# Mutating a minibinder against a bacterial nucleotidyltransferase domain

The site posed a mixed chemical problem: exposed hydrophobic side chains on a helix lay beside a lysine, several aspartates and a loop with accessible backbone groups. A binder had to cover the greasy surface without burying polar groups unpaired. The target was a bacterial polymerase beta nucleotidyltransferase domain-containing protein.

Target sequence: MLITDIKKLLSSVFEKVGIVQFAYFFGSVAKGDNTNLSDIDIAVYLRDVDPMAVFDVKLSLHGDICRALNRNDVDLVVLNTVANNMLIEDIIRHGIVIYDMDSNARENYEVTSLHQAIDFKTQRLAIMGV

Starting 64-residue minibinder: NPALLFYAAQVAPHFFTISEDQLKRFYRQWARENGSDVPFEEFYDVNLEVSEVYRALKAKEENQ

Predicted complex (target, then binder):
């Protein structure tokens, strides 16, 4: 499945759902690591989401994505509640933007998230005594 | 583990409709997103306990 197909199929889903502010395709396939068992990894940033509602939104959106792609090997990450700065950095640095309703919001999110990842790495190195 | 309790509260309404394979997928995703090494057994037990509390509270609400 080509990235252009993923963009086309998922743009319709995200527009219909209405709460997706921007999204990435990421993981081994996005990095060019062609494995026969690669999952399709999608990350979304949601506007105005209640953190307590994230699981329900994730279930519903994952189902919509699987139906649109006609696949069941999809991992969906909701960036709004991810605590793992290394995962966020990987998505931002190596992921492909596949949906973007507010480029300023996305760019601000990316800058803020990368600063947080750099601060975390610096703090980790200080603890390790390097 | 506050992050696991917060997650389990969200899962609780769905817990008994989720297959074991789906729950293992949710565990893998949750562990990656939180950078957590909590074993699956603990993840399962916390979700089960919270789901049982949820069901008890819903049963009490229906009797009022």
């Amino acid at each position: 499945m080509l990235i252009t197909d993923i963009k086309k199929l998922l743009s319709s889903v995200f527009e219909k759902v209405g709460i997706v502010q921007f999204a990435y395709f990421f993981g081994s396939v996005a990095k060019g690591d062609n494995t026969n068992l690669s999952d399709i990894d999608i990350a979304v940033y949601l506007r105005d989401v209640d953190p307590m509602a994230v699981f329900d939104v994730k279930l519903s959106l994952h189902g919509d994505i699987c139906r649109a792609l006609n696949r069941n090997d999809v991992d969906l990450v909701v960036l709004n509640t991810v605590a793992n700065n290394m995962l966020i950095e990987d998505i931002i640095r190596h992921g492909i933007v596949i949906y973007d309703m507010d480029s300023n919001a996305r760019e601000n999110y990316e800058v803020t998230s990368l600063h947080q990842a750099i601060d975390f790495k610096t703090q980790r190195l200080a603890i390790m005594g390097v | 583990n506050p992050a696991l309790l917060f997650y389990a509260a969200q899962v609780a309404p769905h817990f008994f409709t989720i297959s074991e394979d789906q729950l293992k997928r949710f565990y893998r995703q949750w562990a990656r997103e939180n950078g957590s090494d909590v074993p699956f057994e603990e993840f399962y037990d916390v979700n089960l306990e919270v789901s049982e509390v949820y069901r008890a509270l819903k049963a009490k609400e229906e009797n009022q």

All structures and binding outcomes here were computational predictions, and none was measured.

Initially, the binder's first helix lay against target P51, M52, F55 and D56. Its second helix also met target F55 and reached K58, D75 and the V82–N84 loop. Each mutant was made from the best design so far and compared with it.

## G35->A

G35->A strengthened the modelled interaction and was carried forward. In a binder loop, glycine had only grazed target N84, whereas alanine rested against it. The added methyl group may have outweighed two losses: binder R25's hydrogen bond to the target N72 backbone, and binder R28's salt bridge with target D75.

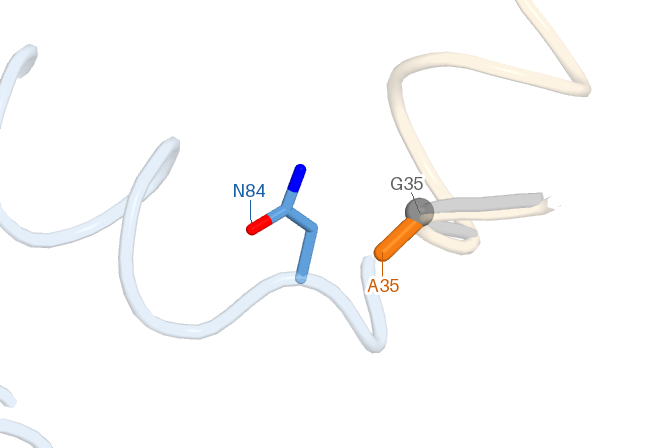
G35->A beside target N84, with the old side chain gray, the new one orange and the target blue. The close-ups each come from a single predicted structure, whose polar contacts are dashed; a bond that most other predictions lack is treated as absent in the text.

## F6->W, Q10->K and V11->W

The mutant with F6->W, Q10->K and V11->W scored far below the best design so far. These first-helix positions had covered target P51, M52 and F55. The mutant could not be placed reliably, and the effects of added bulk and charge could not be separated.

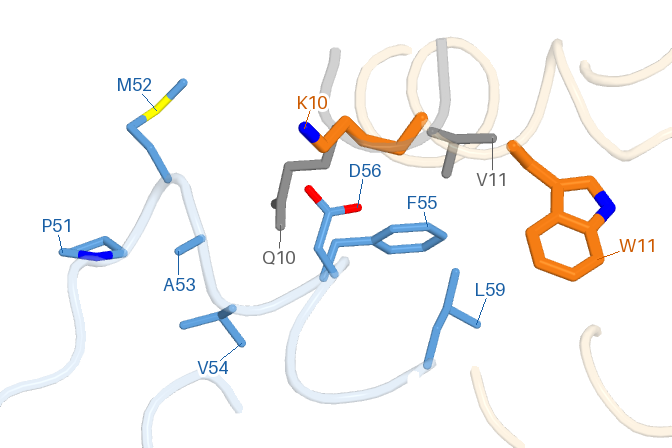
Q10->K and V11->W near target P51, M52 and F55.

## S19->P

S19->P was expected to enhance affinity and was kept. Neither residue made a lasting target contact from this binder loop, so contacts did not explain the gain. Proline may have stiffened the turn between the helices.

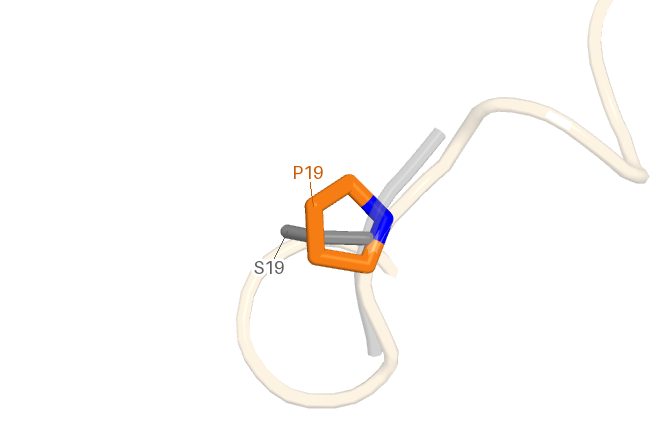
S19->P, with no target residue close enough to be drawn.

## H14->D, Q22->T and Q29->E

Together, H14->D, Q22->T and Q29->E greatly weakened the modelled interaction. Binder H14 had hydrogen-bonded to target D56, and binder Q29 to target K58, while Q22 had no steady partner. The mutant's placement was uncertain, but two new carboxylates plausibly suited this aspartate-rich site poorly.

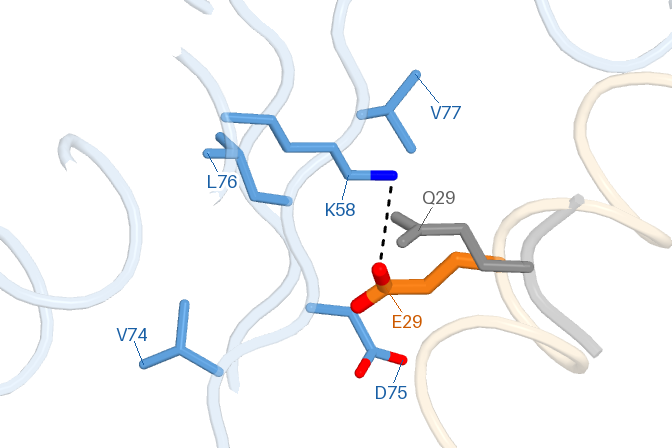
Q29->E near target K58, D75 and V77.

## Q10->A

Q10->A reduced predicted affinity. The first-helix glutamine had lain against target M52 and F55 and hydrogen-bonded to the F55 backbone. Alanine only brushed those residues and could not make that bond, which probably accounted for the decline.

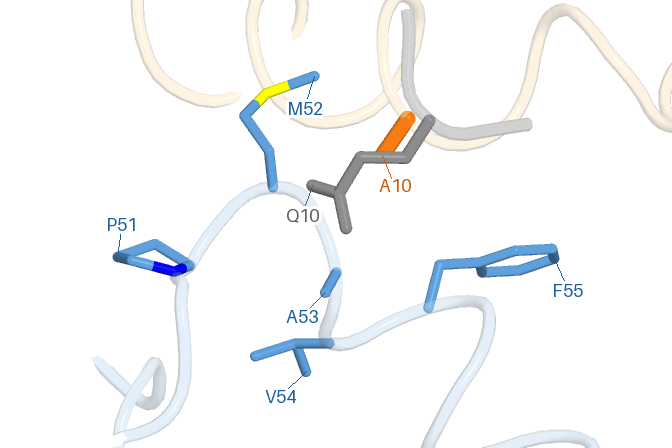
Q10->A beside target M52 and F55.

## Y7->R

With Y7->R, the modelled interaction became much weaker. The first-helix tyrosine had packed against target F55, and the mutant had no dependable binding geometry. A flexible, charged side chain was probably a poor substitute for a ring there.

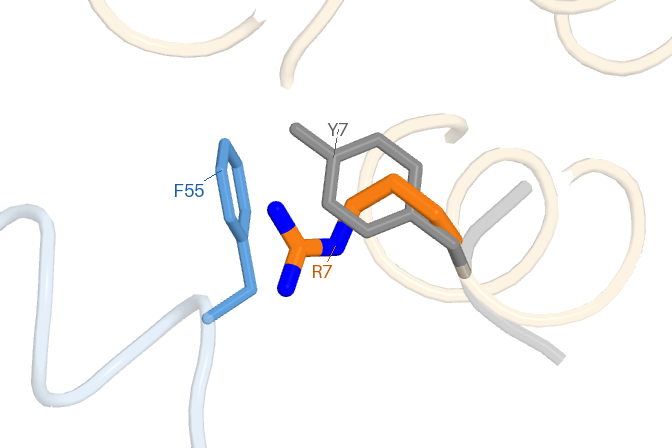
Y7->R beside target F55.

## Y7->F

Y7->F scored far below the best design so far. Phenylalanine lacked only the hydroxyl and still rested on target F55, so the contacts left this large drop unexplained.

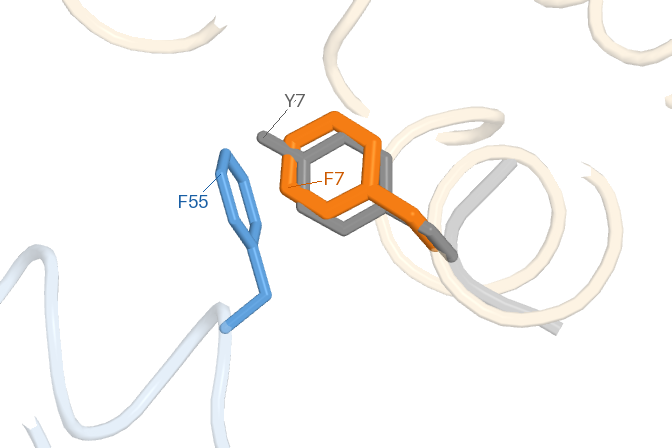
Y7->F beside target F55.

## H14->D

H14->D alone was expected to reduce affinity sharply. The first-helix histidine had covered target F55 and hydrogen-bonded to target D56. Aspartate instead put a negative charge beside D56, suggesting that repulsion compounded the lost ring contact.

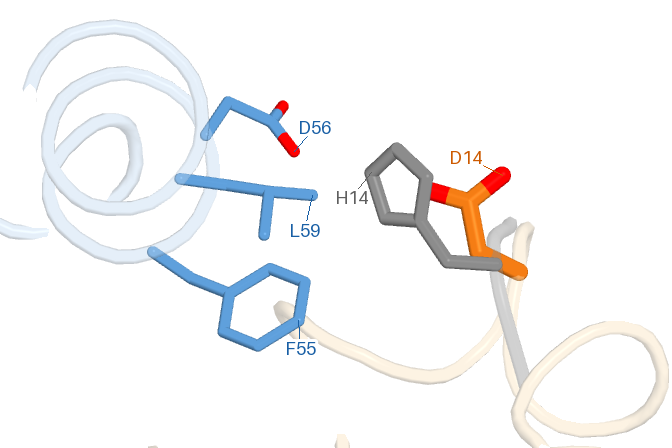
H14->D near target F55, D56 and L59.

## V11->L

V11->L made the modelled interaction much weaker. Both side chains reached target F55 from the first helix, but binder F26 lost its contact with target L59. The longer leucine may have disturbed the neighbouring packing.

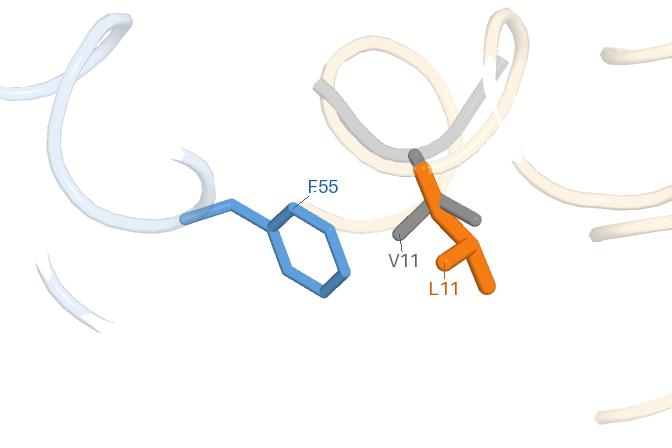
V11->L beside target F55.

## A9->I, Q10->K and R32->Q

Combining A9->I, Q10->K and R32->Q lowered predicted affinity greatly. Binder A9 had grazed target M52, binder Q10 had engaged target M52 and F55, and binder R32 had met target N84 and L87. No reliable complex emerged, and no single mutation could be blamed.

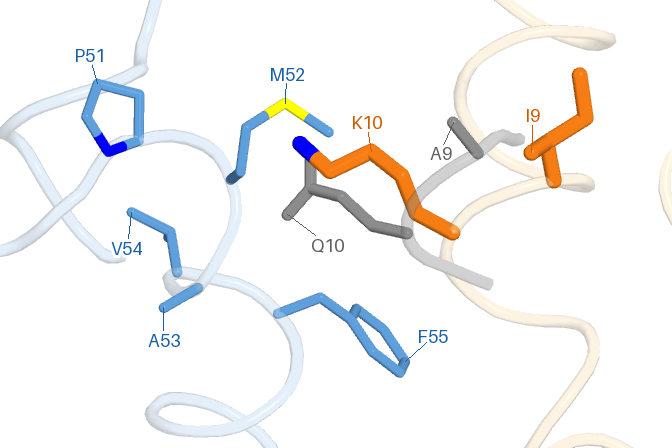
Q10->K and A9->I near target M52, V54 and F55.

## Y7->F, Q29->I and P39->S

The mutant with Y7->F, Q29->I and P39->S scored above the best design so far, and all three mutations were carried forward. Binder F7 stayed on target F55, and loop residue S39 had no steady target contact. In the second helix, position 29 exchanged a hydrogen bond to target K58 for packing against target D75. Binder I18 also gained contact with target F55, and binder R25 with target D73 and V74.

The interface may have settled into a closer fit. Because Y7->F alone had fared badly, its companions presumably compensated for it or changed its surroundings, although neither was tested separately.

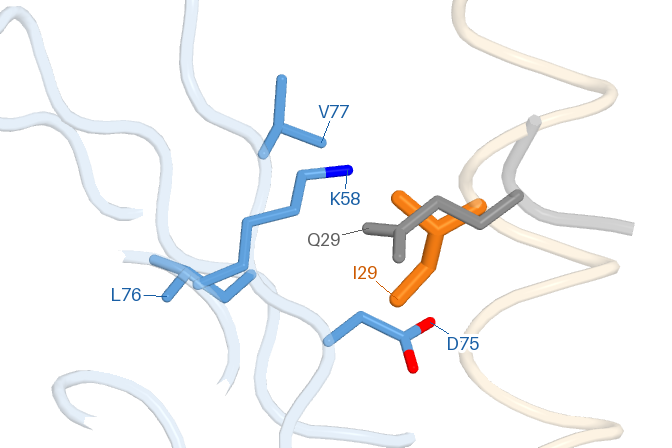
Q29->I near target K58, D75 and V77.

## E33->Q

E33->Q greatly weakened the modelled interaction. This second-helix glutamate had formed a salt bridge with target K58, packed against V77 and V82, and made backbone-to-backbone hydrogen bonds with A83 and N84. The similarly sized but neutral glutamine left the binder without a reliable placement, pointing to the importance of the charge.

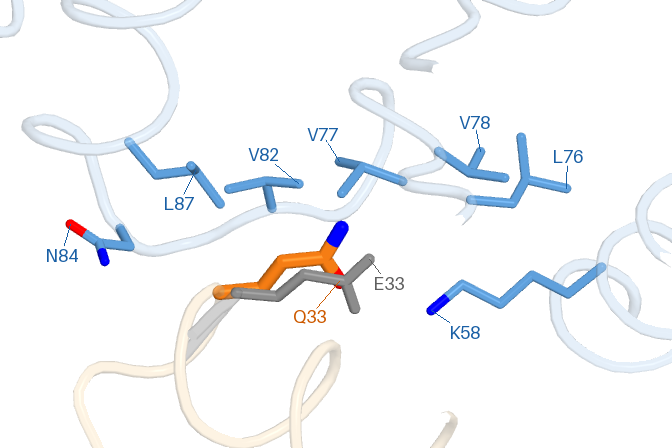
E33->Q laid onto the earlier design's pose, near target K58, V77, V82 and N84.

## Q10->E

Q10->E was expected to reduce affinity substantially. Glutamate kept the packing on target M52 and F55 and the backbone hydrogen bonds, which by then involved both target V54 and F55. The contacts therefore offered no explanation, though partly burying a charge may have been costly.

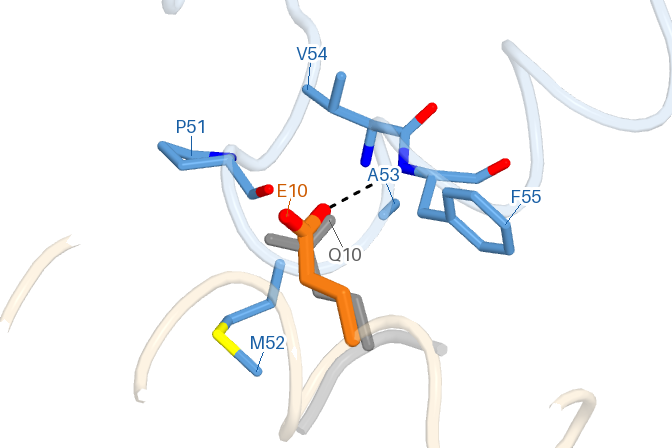
Q10->E beside target M52, V54 and F55.

## V11->I, F26->L and E33->Q

With V11->I, F26->L and E33->Q, the mutant scored far below the best design so far. Binder V11 and F26 had both touched target F55, with F26 also reaching L59. The new complex was too uncertain to interpret. E33->Q had been damaging alone, so little could be concluded about the other two mutations.

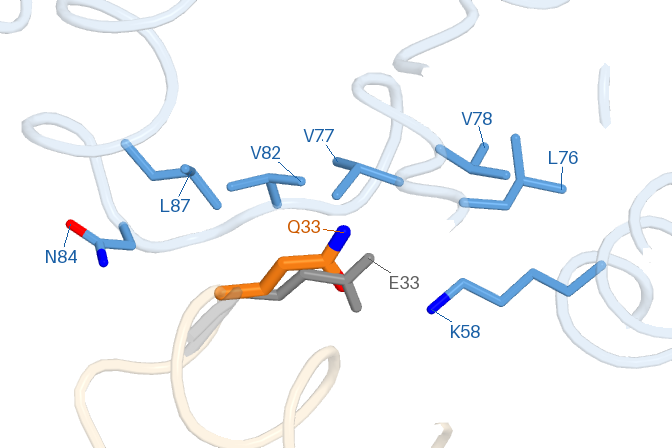
E33->Q superimposed on the earlier design's pose, near target K58, V77 and V82.

## H14->D with F7, I29 and S39 present

In this background, H14->D again made the modelled interaction much weaker. Histidine had contacted target L59 as well as F55 and D56, while the mutant had no trustworthy placement. Repulsion from target D56 remained a plausible cause.

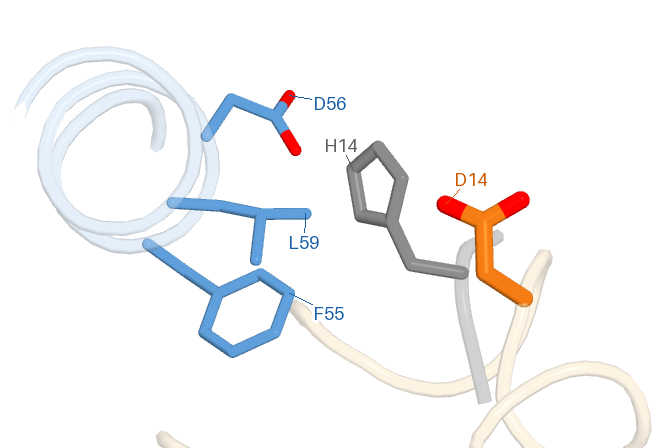
H14->D beside target F55, D56 and L59.

## Q10->M

Predicted affinity fell steeply with Q10->M. Methionine preserved the packing against target M52 and F55 but lost the backbone hydrogen bonds, and binder E33 lost contact with target V77. Hydrophobic contact apparently could not replace the amide.

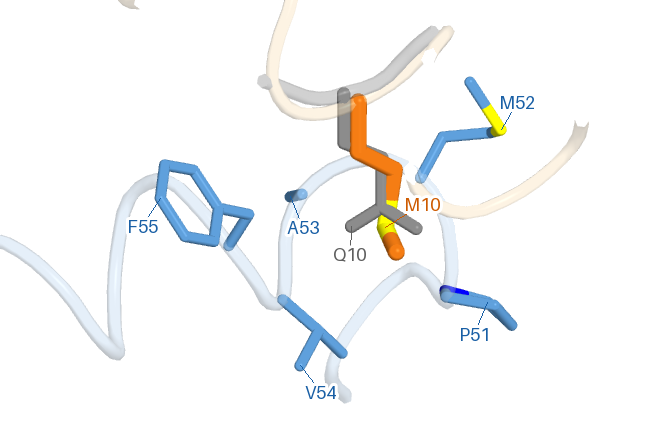
Q10->M near target M52, V54 and F55.

## I29->L

I29->L scored below the best design so far. Leucine still touched target D75, but binder I18 lost target F55, and binder R25 lost its packing on target D73 and V74. Those contacts had arrived alongside I29, suggesting that isoleucine's branching helped support them.

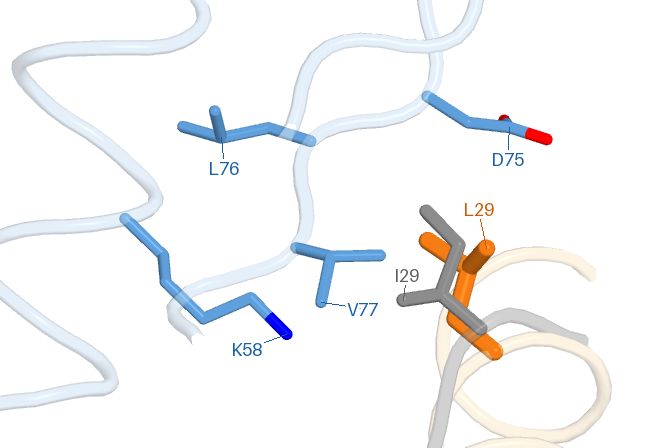
I29->L near target K58, D75 and V77.

## A9->L and E52->L

A9->L and E52->L together strengthened the modelled interaction and were kept. Binder L9, like alanine, only skimmed target M52, and binder position 52 in the third helix had no steady target contact before or after. The contacts did not explain the gain; stabilization of the binder's fold was one possibility.

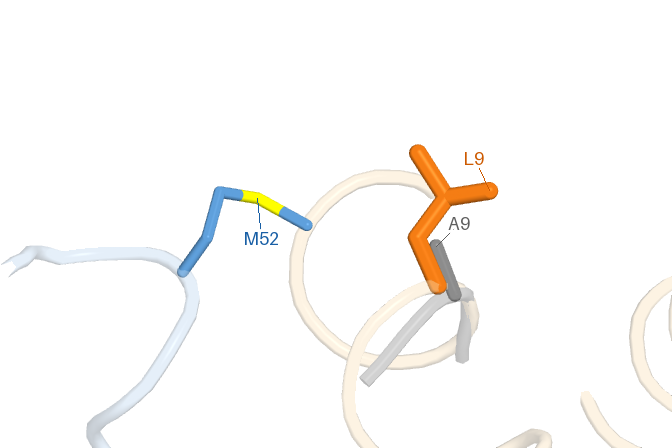
A9->L beside target M52.

## Q10->F

Q10->F was expected to reduce affinity greatly. The ring touched target M52 but lost the F55 packing and the backbone hydrogen bonds. Binder F6 also left target P51 and M52, and binder R25 lost its hydrogen bond to the target V74 backbone, suggesting that the added bulk shifted the binder.

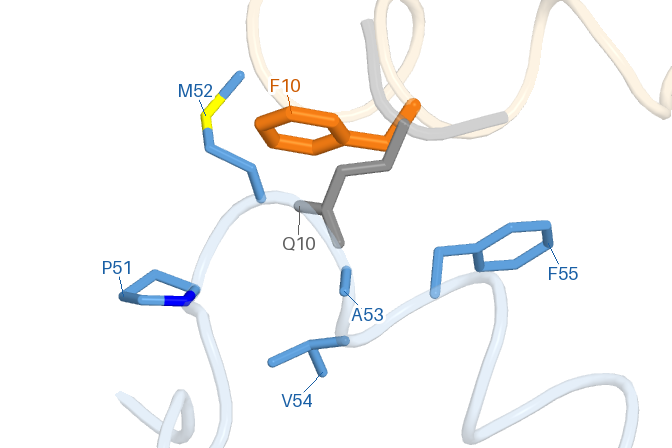
Q10->F near target P51, M52 and F55.

## The resulting design

The best design overall carried Y7->F, A9->L, S19->P, Q29->I, G35->A, P39->S and E52->L. It scored far above the start, and its interface was predicted with confidence.

Final sequence: NPALLFFALQVAPHFFTIPEDQLKRFYRIWARENASDVSFEEFYDVNLEVSLVYRALKAKEENQ

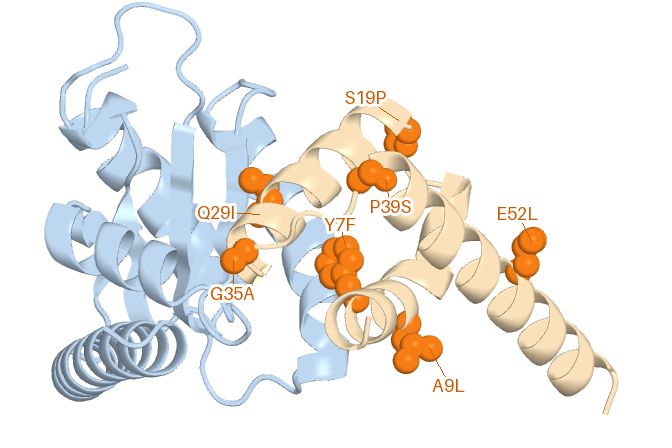
The final complex, with the target pale blue, the binder pale orange and side chains that differ from the start as orange spheres.

## What the predictions favored

The predictions favored surrounding target F55 with binder F7, V11, H14, I18 and F26, while binder F6 covered target P51 and M52. Three polar binder residues appeared especially important: a neutral glutamine at 10 bonding to the target V54 and F55 backbone, a histidine at 14 paired with target D56, and a glutamate at 33 paired with target K58.

Along the binder's second helix, isoleucine was preferred to leucine at 29, and R25 ended up in salt bridges with target D39 and D75. Binder R32 and A35 met the target around N84, with alanine preferred to glycine. Away from the interface, proline was favored at binder position 19.

The models disfavored an acid at binder position 14, loss of the charge at 33, arginine at 7, leucine at 11 and every replacement tried at 10. Even conservative mutations called for caution: Y7->F was strongly disfavored alone, yet belonged to a favored combination.